Engineer: The target is a cytochrome b5 domain-containing protein from Cyclobacterium, possibly just one domain of it, and the binder is a nanobody.

Target: MITISKNQLALRNGQDKPEIWIAFQGKIYDLAGSRLWKSGRHYEHWAGQDLTEELKSAPHTAHVFDKFEPIGYLK

Starting nanobody: EVQLQASGGGLVQAGGSLRLSCAASGRSISDDIIAWFRQAPGKEREFVTAIIFSDGSASYTDSVKGRFTISRDNAKNTVYLEMNSLKPEDTAVYYCATIELDPGSLFIYPEDMDYWGQGTQVTVSS

Co-folded model of the target and the binder:
């Protein structure tokens, strides 16, 4: 498990670096296996950020995170 | 290669209840997210609720929380939507749809769904 800053996470947006990572409730998840997040983007949503608040205002299921292991944590 | 059959719509008075079903065939949907969307005349299709079929975990749009309950029956490969305390603004064609669960399927948009059922009409009179 890794621990990274918000600035380090921001680079893992599929554009600056090839990794496609997001944070949710302090945990970091790798979305590279998703066919929905091409080049770090899904619809109007961008990787490389904490999506905790964004999920509250969009059609979502946060329960997806219960099915996959985090790769790390936000500082 | 998933076929979805939505049913259970009808005409009810405000305050009434309906139960919609979405029966799947062709393969097990145990690895899927199943969602209900609705579309009122002249409006875009909007998210209502979704369930992760394998464990029954559910999410709801704010306007239906506390009134609608989604559930599933593993043996019947079927999802149900119990709609209570119905309001005229719930009037719409209701569609069920499915997408395979993956690490990034956290936002539920119609454009991403793999398979769709035909709609079932729900009409709530005042």
């Amino acid at each position: 498990m890794i621990t990274i800053s918000k600035n380090q996470l921001a680079l893992r947006n599929g554009q600056d670096k090839p990794e496609i990572w997001i944070a949710f409730q302090g945990k970091i998840y790798d979305l590279a296996g998703s066919r929905l997040w091409k080049s770090g983007r899904h619809y109007e949503h961008w990787a490389g950020q904490d999506l905790t608040e964004e999920l509250k205002s969009a059609p979502h299921t946060a329960h997806v995170f219960d099915k996959f292991e985090p790769i790390g944590y936000l500082k | 290669e998933v076929q979805l059959q939505a049913s259970g719509g009808g005409l009810v008075q405000a305050g009434g209840s309906l139960r919609l079903s979405c029966a799947a065939s062709g393969r097990s949907i145990s690895d899927d997210i199943i969602a209900w969307f609705r579309q009122a005349p002249g409006k875009e299709r909007e998210f209502v609720t979704a369930i992760i079929f394998s464990d029954g975990s559910a999410s709801y749009t704010d306007s239906v929380k506390g009134r609608f309950t989604i559930s599933r029956d593993n043996a019947k490969n079927t999802v149900y939507l119990e709609m209570n305390s119905l309001k005229p603004e719930d009037t719409a064609v209701y569609y069920c749809a499915t997408i395979e669960l993956d690490p990034g399927s956290l936002f539920i948009y119609p454009e991403d769904m793999d398979y769709w059922g035909q709609g079932t009409q729900v009409t709530v009179s005042s």

What is the site like?

Analyst: It is mostly loops and helix. The target's Leu31, Trp37, Leu55, Val64 and Phe65 form a hydrophobic patch, flanked by Arg35, Tyr43, His45 and Lys67. The nanobody engages it mainly through CDR3, helped by CDR2. Numbering is sequential along each chain, not an antibody scheme. All structures and outcomes here are computed, with nothing measured at the bench.

Engineer: What does Y109I in CDR3 do?

Analyst: Predicted binding is reduced. The binder's Tyr109 lies against the target's Tyr43, His45 and Pro59 and hydrogen-bonds to His45. Isoleucine, with no ring or hydroxyl, keeps only Tyr43.

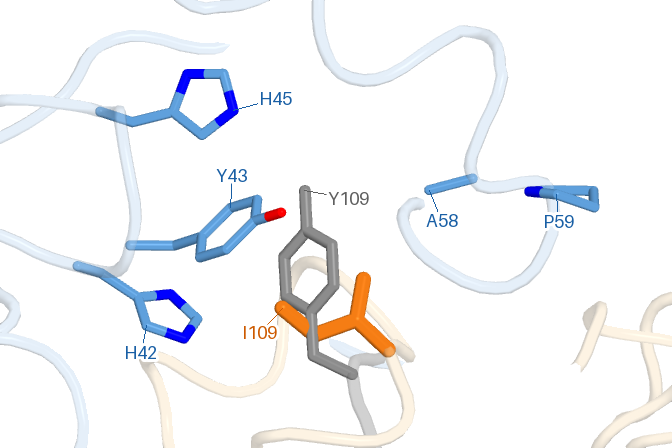
Y109I near the target's Tyr43, His45 and Pro59, with the old side chain gray, the new one orange and target residues blue. Throughout, dashed lines are the polar contacts of just the one model drawn; some don't hold up in repeat predictions, and the text doesn't count them.

Engineer: And D112F, further along CDR3?

Analyst: The modelled interface improves. Aspartate touches the target's Leu36 and hydrogen-bonds to His42. Phenylalanine gives up that bond but contacts both residues and adds Tyr43, so ring packing seems worth more here. This becomes the running best.

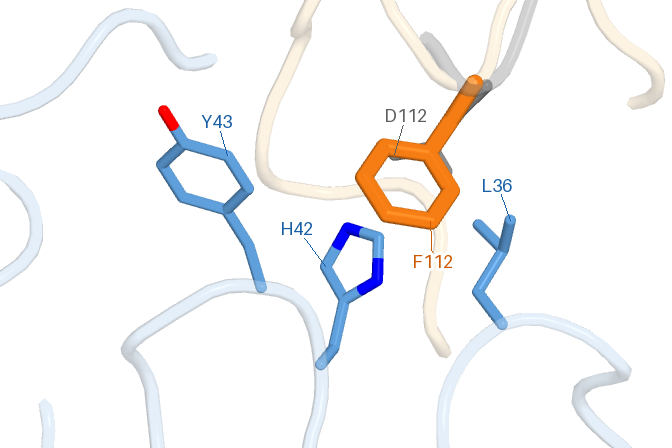
D112F beside the target's Leu36, His42 and Tyr43.

Engineer: What about I99L with E111R, both in CDR3?

Analyst: The pair comes out ahead in the prediction and is carried forward. Leucine touches the target's Leu36 just as isoleucine does, while arginine rests against Tyr43, which glutamate only grazes. That may help, but neither replacement can be credited alone.

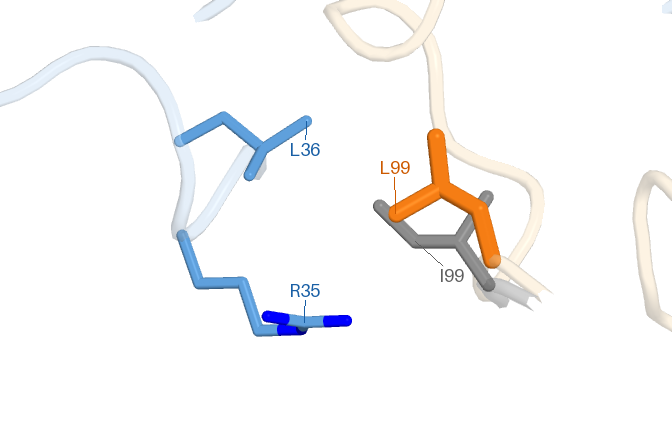
I99L near the target's Arg35 and Leu36.

Engineer: How does L101I fare in that loop?

Analyst: Predicted affinity decreases. Leucine reaches the target's Val64, Lys67 and Phe68. Isoleucine, branching nearer the backbone, misses Phe68, and the neighboring Glu100 loses its salt bridge to the target's Arg35. Shape appears to matter even at equal size.

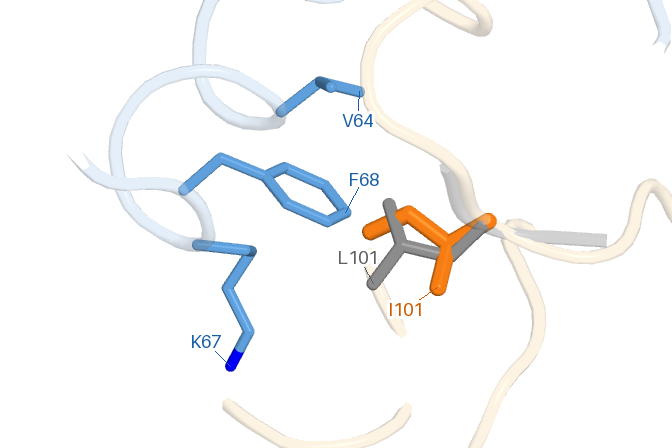
L101I with the target's Val64, Lys67 and Phe68.

Engineer: What happens with Y109D?

Analyst: It is strongly disfavored by the calculation, which finds no reliable placement for the nanobody. A short, charged side chain probably cannot replace tyrosine's packing against the target's Tyr43, His45 and Pro59.

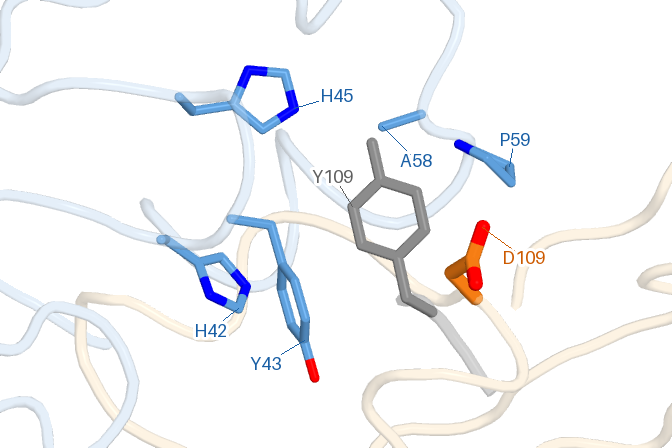
Y109D near the target's Tyr43, His45 and Pro59.

Engineer: And L106F, in the middle of CDR3?

Analyst: Predicted binding is greatly improved. Leucine touches the target's Trp37, Leu55 and Phe65. Phenylalanine keeps those and the backbone hydrogen bond with Thr61, and adds Ile22, Leu31, Leu51 and Val64. It seems to fill a hydrophobic pocket that leucine leaves partly empty. This variant is now the running best.

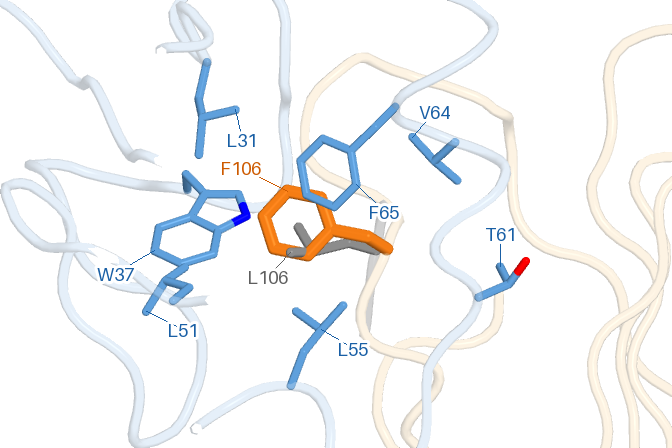
L106F among the target's Leu31, Trp37, Leu51, Leu55, Val64 and Phe65.

Engineer: What does F106I do there?

Analyst: The modelled interface deteriorates. Isoleucine holds the target's Trp37, Val64 and Phe65 but loses Ile22, Leu31, Leu51 and Leu55. Being hydrophobic is apparently not enough without the ring's reach, so Phe106 stays.

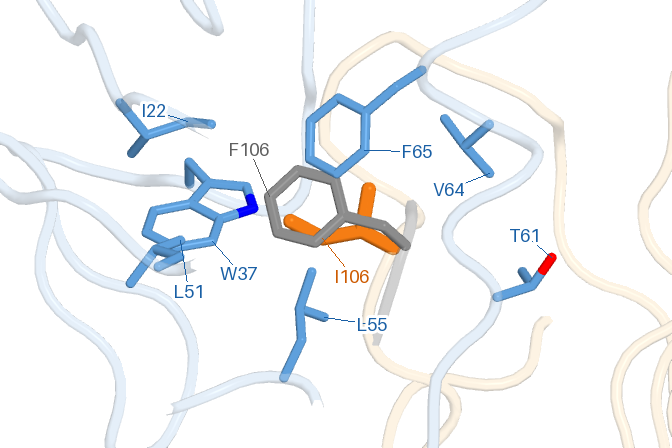
F106I among the target's Ile22, Trp37, Leu51, Leu55, Val64 and Phe65.

Engineer: How about I108M, also in CDR3?

Analyst: It comes out behind in the prediction. Methionine keeps isoleucine's backbone hydrogen bond with the target's Pro59 and its contacts with His60 and Thr61, so the local picture does not explain this. Elsewhere, the binder's Phe106 loses Ile22, hinting at a less snug fit.

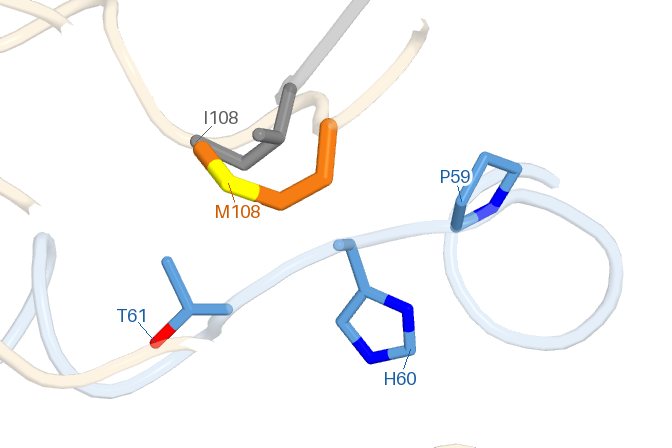
I108M by the target's Pro59, His60 and Thr61.

Engineer: And I108P?

Analyst: Predicted affinity decreases sharply. Proline has no backbone NH to donate, and the hydrogen bond to the target's Pro59 disappears. It touches Ala58 and His60, but both it and the binder's Ser59 lose Thr61.

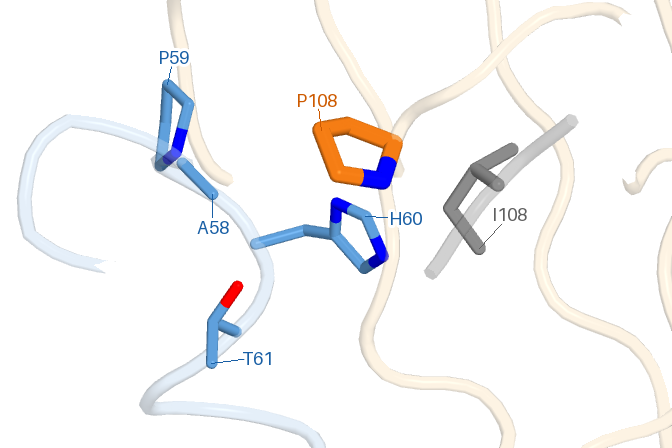
I108P near the target's Ala58, Pro59, His60 and Thr61.

Engineer: What comes of R111M?

Analyst: Predicted binding is essentially unchanged. Methionine leans on the target's Tyr43 as arginine does, suggesting that a long side chain serves here with or without charge. The running best keeps Arg111.

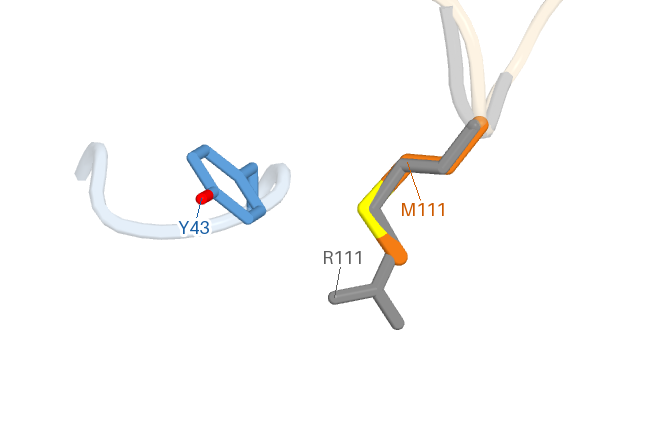
R111M beside the target's Tyr43.

Engineer: What about P103L in CDR3?

Analyst: The modelled interface deteriorates markedly. Proline sits against the target's Leu31, Gly33 and Phe68. Leucine trades Gly33 for Tyr29 and Phe65, but the binder's Leu99, Leu101 and Phe106 each lose a partner. Proline's rigidity may hold the loop in shape.

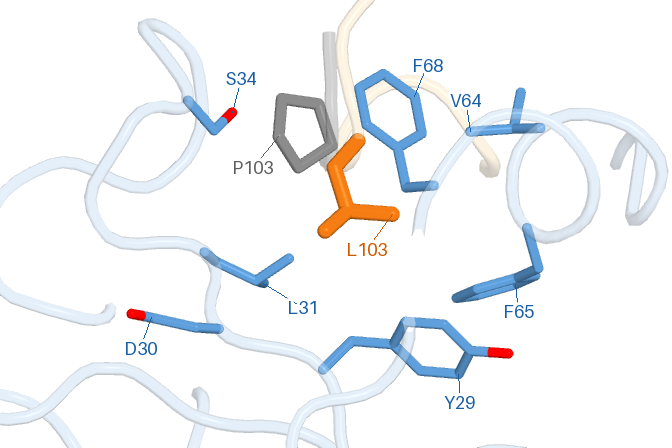
P103L near the target's Tyr29, Leu31, Phe65 and Phe68.

Engineer: And D102S together with S105Y, in the same stretch?

Analyst: They come out far behind in the prediction, with no dependable binding arrangement. In the running best, Asp102 hydrogen-bonds to the target's Ser34 and the Arg35 backbone, while Ser105 only brushes Leu36, Thr61 and Val64. Weakened bonding or crowding by tyrosine could each contribute.

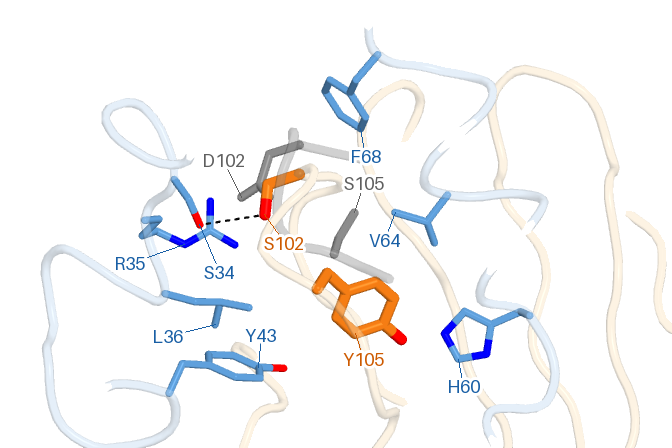
D102S and S105Y near the target's Ser34, Arg35, Leu36 and Val64.

Engineer: How does S59L in CDR2 do?

Analyst: The calculation strongly disfavors it. The binder's Ser59 touches and hydrogen-bonds to the target's Thr61. Leucine cannot make that side-chain bond and contacts His60 instead, so a small polar residue seems better suited.

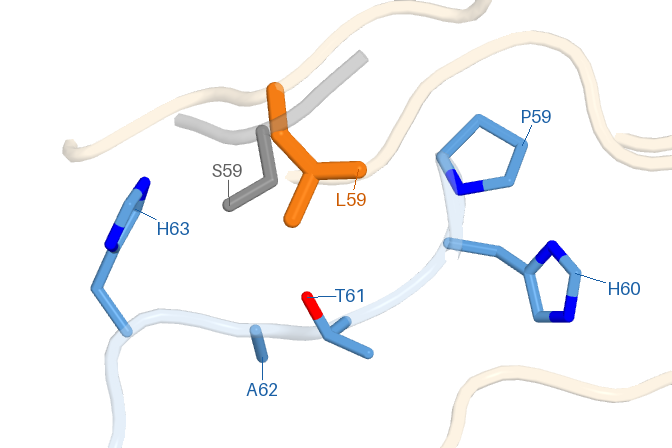
S59L near the target's His60 and Thr61.

Engineer: What does D102S do alone?

Analyst: Predicted binding is greatly reduced, even without the tyrosine. Serine still hydrogen-bonds to the target's Ser34 but loses the Arg35 backbone. Aspartate's extra reach, or its negative charge near that arginine, probably matters.

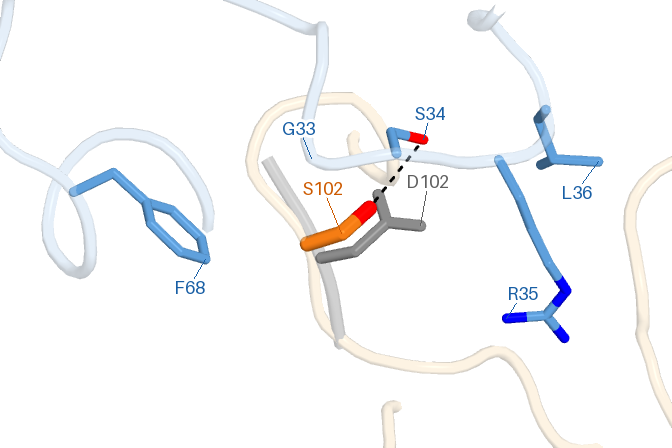
D102S by the target's Ser34 and Arg35.

Engineer: What about I108V with Y109F?

Analyst: Predicted affinity falls steeply. Valine keeps the backbone bond with the target's Pro59 but loses Thr61. Phenylalanine, lacking the hydroxyl, loses His45 and Tyr43 and lies against Ala58 and Pro59. Either trimming could be responsible.

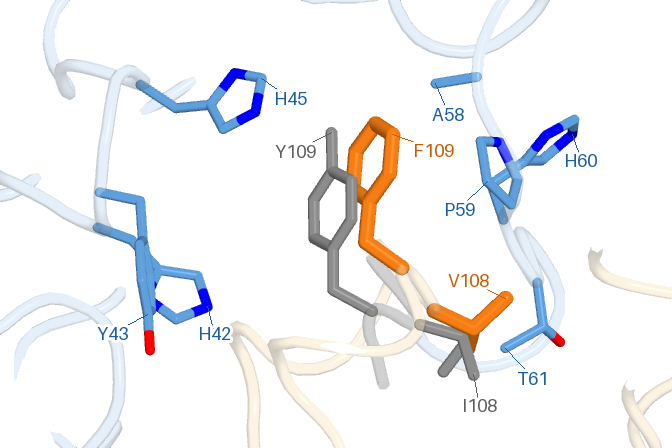
I108V and Y109F near the target's Tyr43, His45, Ala58, Pro59 and Thr61.

Engineer: And S105P with F112D?

Analyst: The modelled interface deteriorates badly, and the nanobody shifts position. Proline now meets the target's Ile22, Tyr29, Leu31 and Phe65, while aspartate keeps only Leu36, losing His42 and Tyr43. The binder's Ile52 and Ser57 also leave the target's His63. Undoing an earlier gain is confounded here with stiffening the loop.

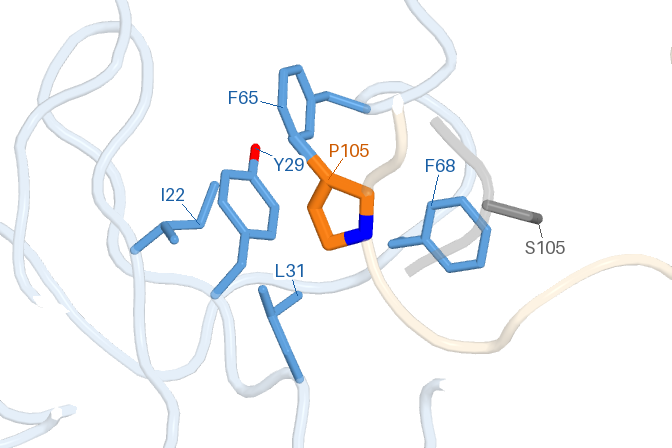
S105P near the target's Ile22, Tyr29, Leu31 and Phe65, with the old binder laid onto the new pose.

Engineer: What happens with S57L in CDR2 and D114E in CDR3?

Analyst: This variant is heavily disfavored by the calculation. Leucine touches the target's His63 as serine does, but the longer glutamate fails to keep aspartate's salt bridge with Arg35. That loss is a plausible cause, though leucine may share it.

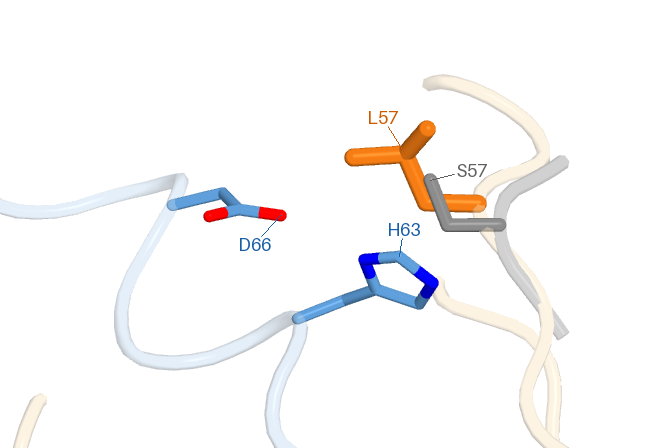
S57L near the target's His63 and Asp66.

Engineer: And S57L with G104F in CDR3?

Analyst: Predicted binding is much reduced, and no trustworthy complex emerges. In the running best, Gly104 hydrogen-bonds through its backbone to the target's Trp37, and a bulky ring may not fit there. Leucine at 57 never appears alone, so its part remains unknown.

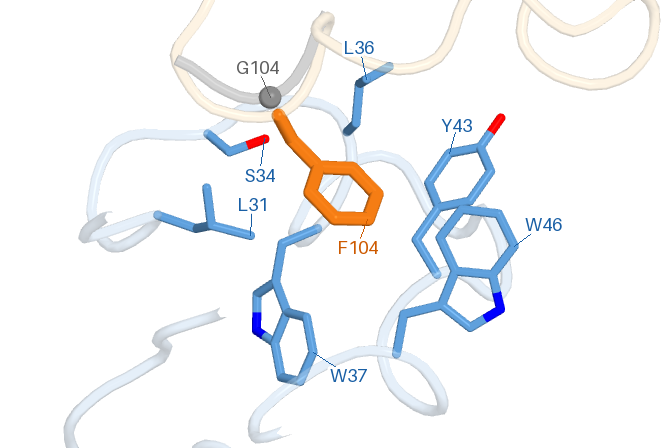
G104F near the target's Leu31, Ser34, Leu36 and Trp37.

Engineer: Which design is best overall?

Analyst: The one carrying I99L, L106F, E111R and D112F. It comes out far ahead of the start in the prediction, with a confidently modelled interface.

Final nanobody: EVQLQASGGGLVQAGGSLRLSCAASGRSISDDIIAWFRQAPGKEREFVTAIIFSDGSASYTDSVKGRFTISRDNAKNTVYLEMNSLKPEDTAVYYCATLELDPGSFFIYPRFMDYWGQGTQVTVSS

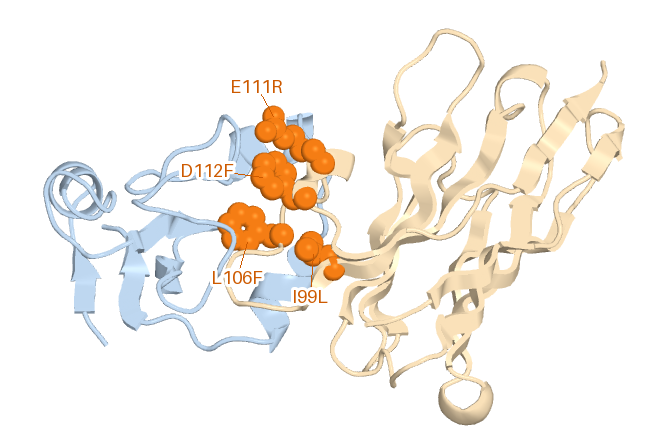
The final complex, with the target pale blue, the binder pale orange and side chains that differ from the start as orange spheres.

Engineer: So what does this target want from a binder?

Analyst: The predictions favor aromatic rings in CDR3: Phe106 in the pocket around the target's Trp37 and Phe65, Phe112 against Leu36, His42 and Tyr43, and Tyr109 bonding to His45. The binder's Leu101, Pro103 and Ile108 are favored for their shapes, while position 111 accepts arginine or methionine.

Around that core, they favor the binder's Ser59 against the target's Thr61, and Asp102 against Ser34 and Arg35. The binder's Phe107, and Asp55 paired with the target's Lys67, also contribute contacts but are never varied. Keeping Gly104, Ser105 and Asp114 looks prudent, though that evidence comes only from paired replacements.

The calculations argue against shrinking the rings at 106 and 109, removing the backbone NH at 108, or assuming that a similar side chain will fit equally well.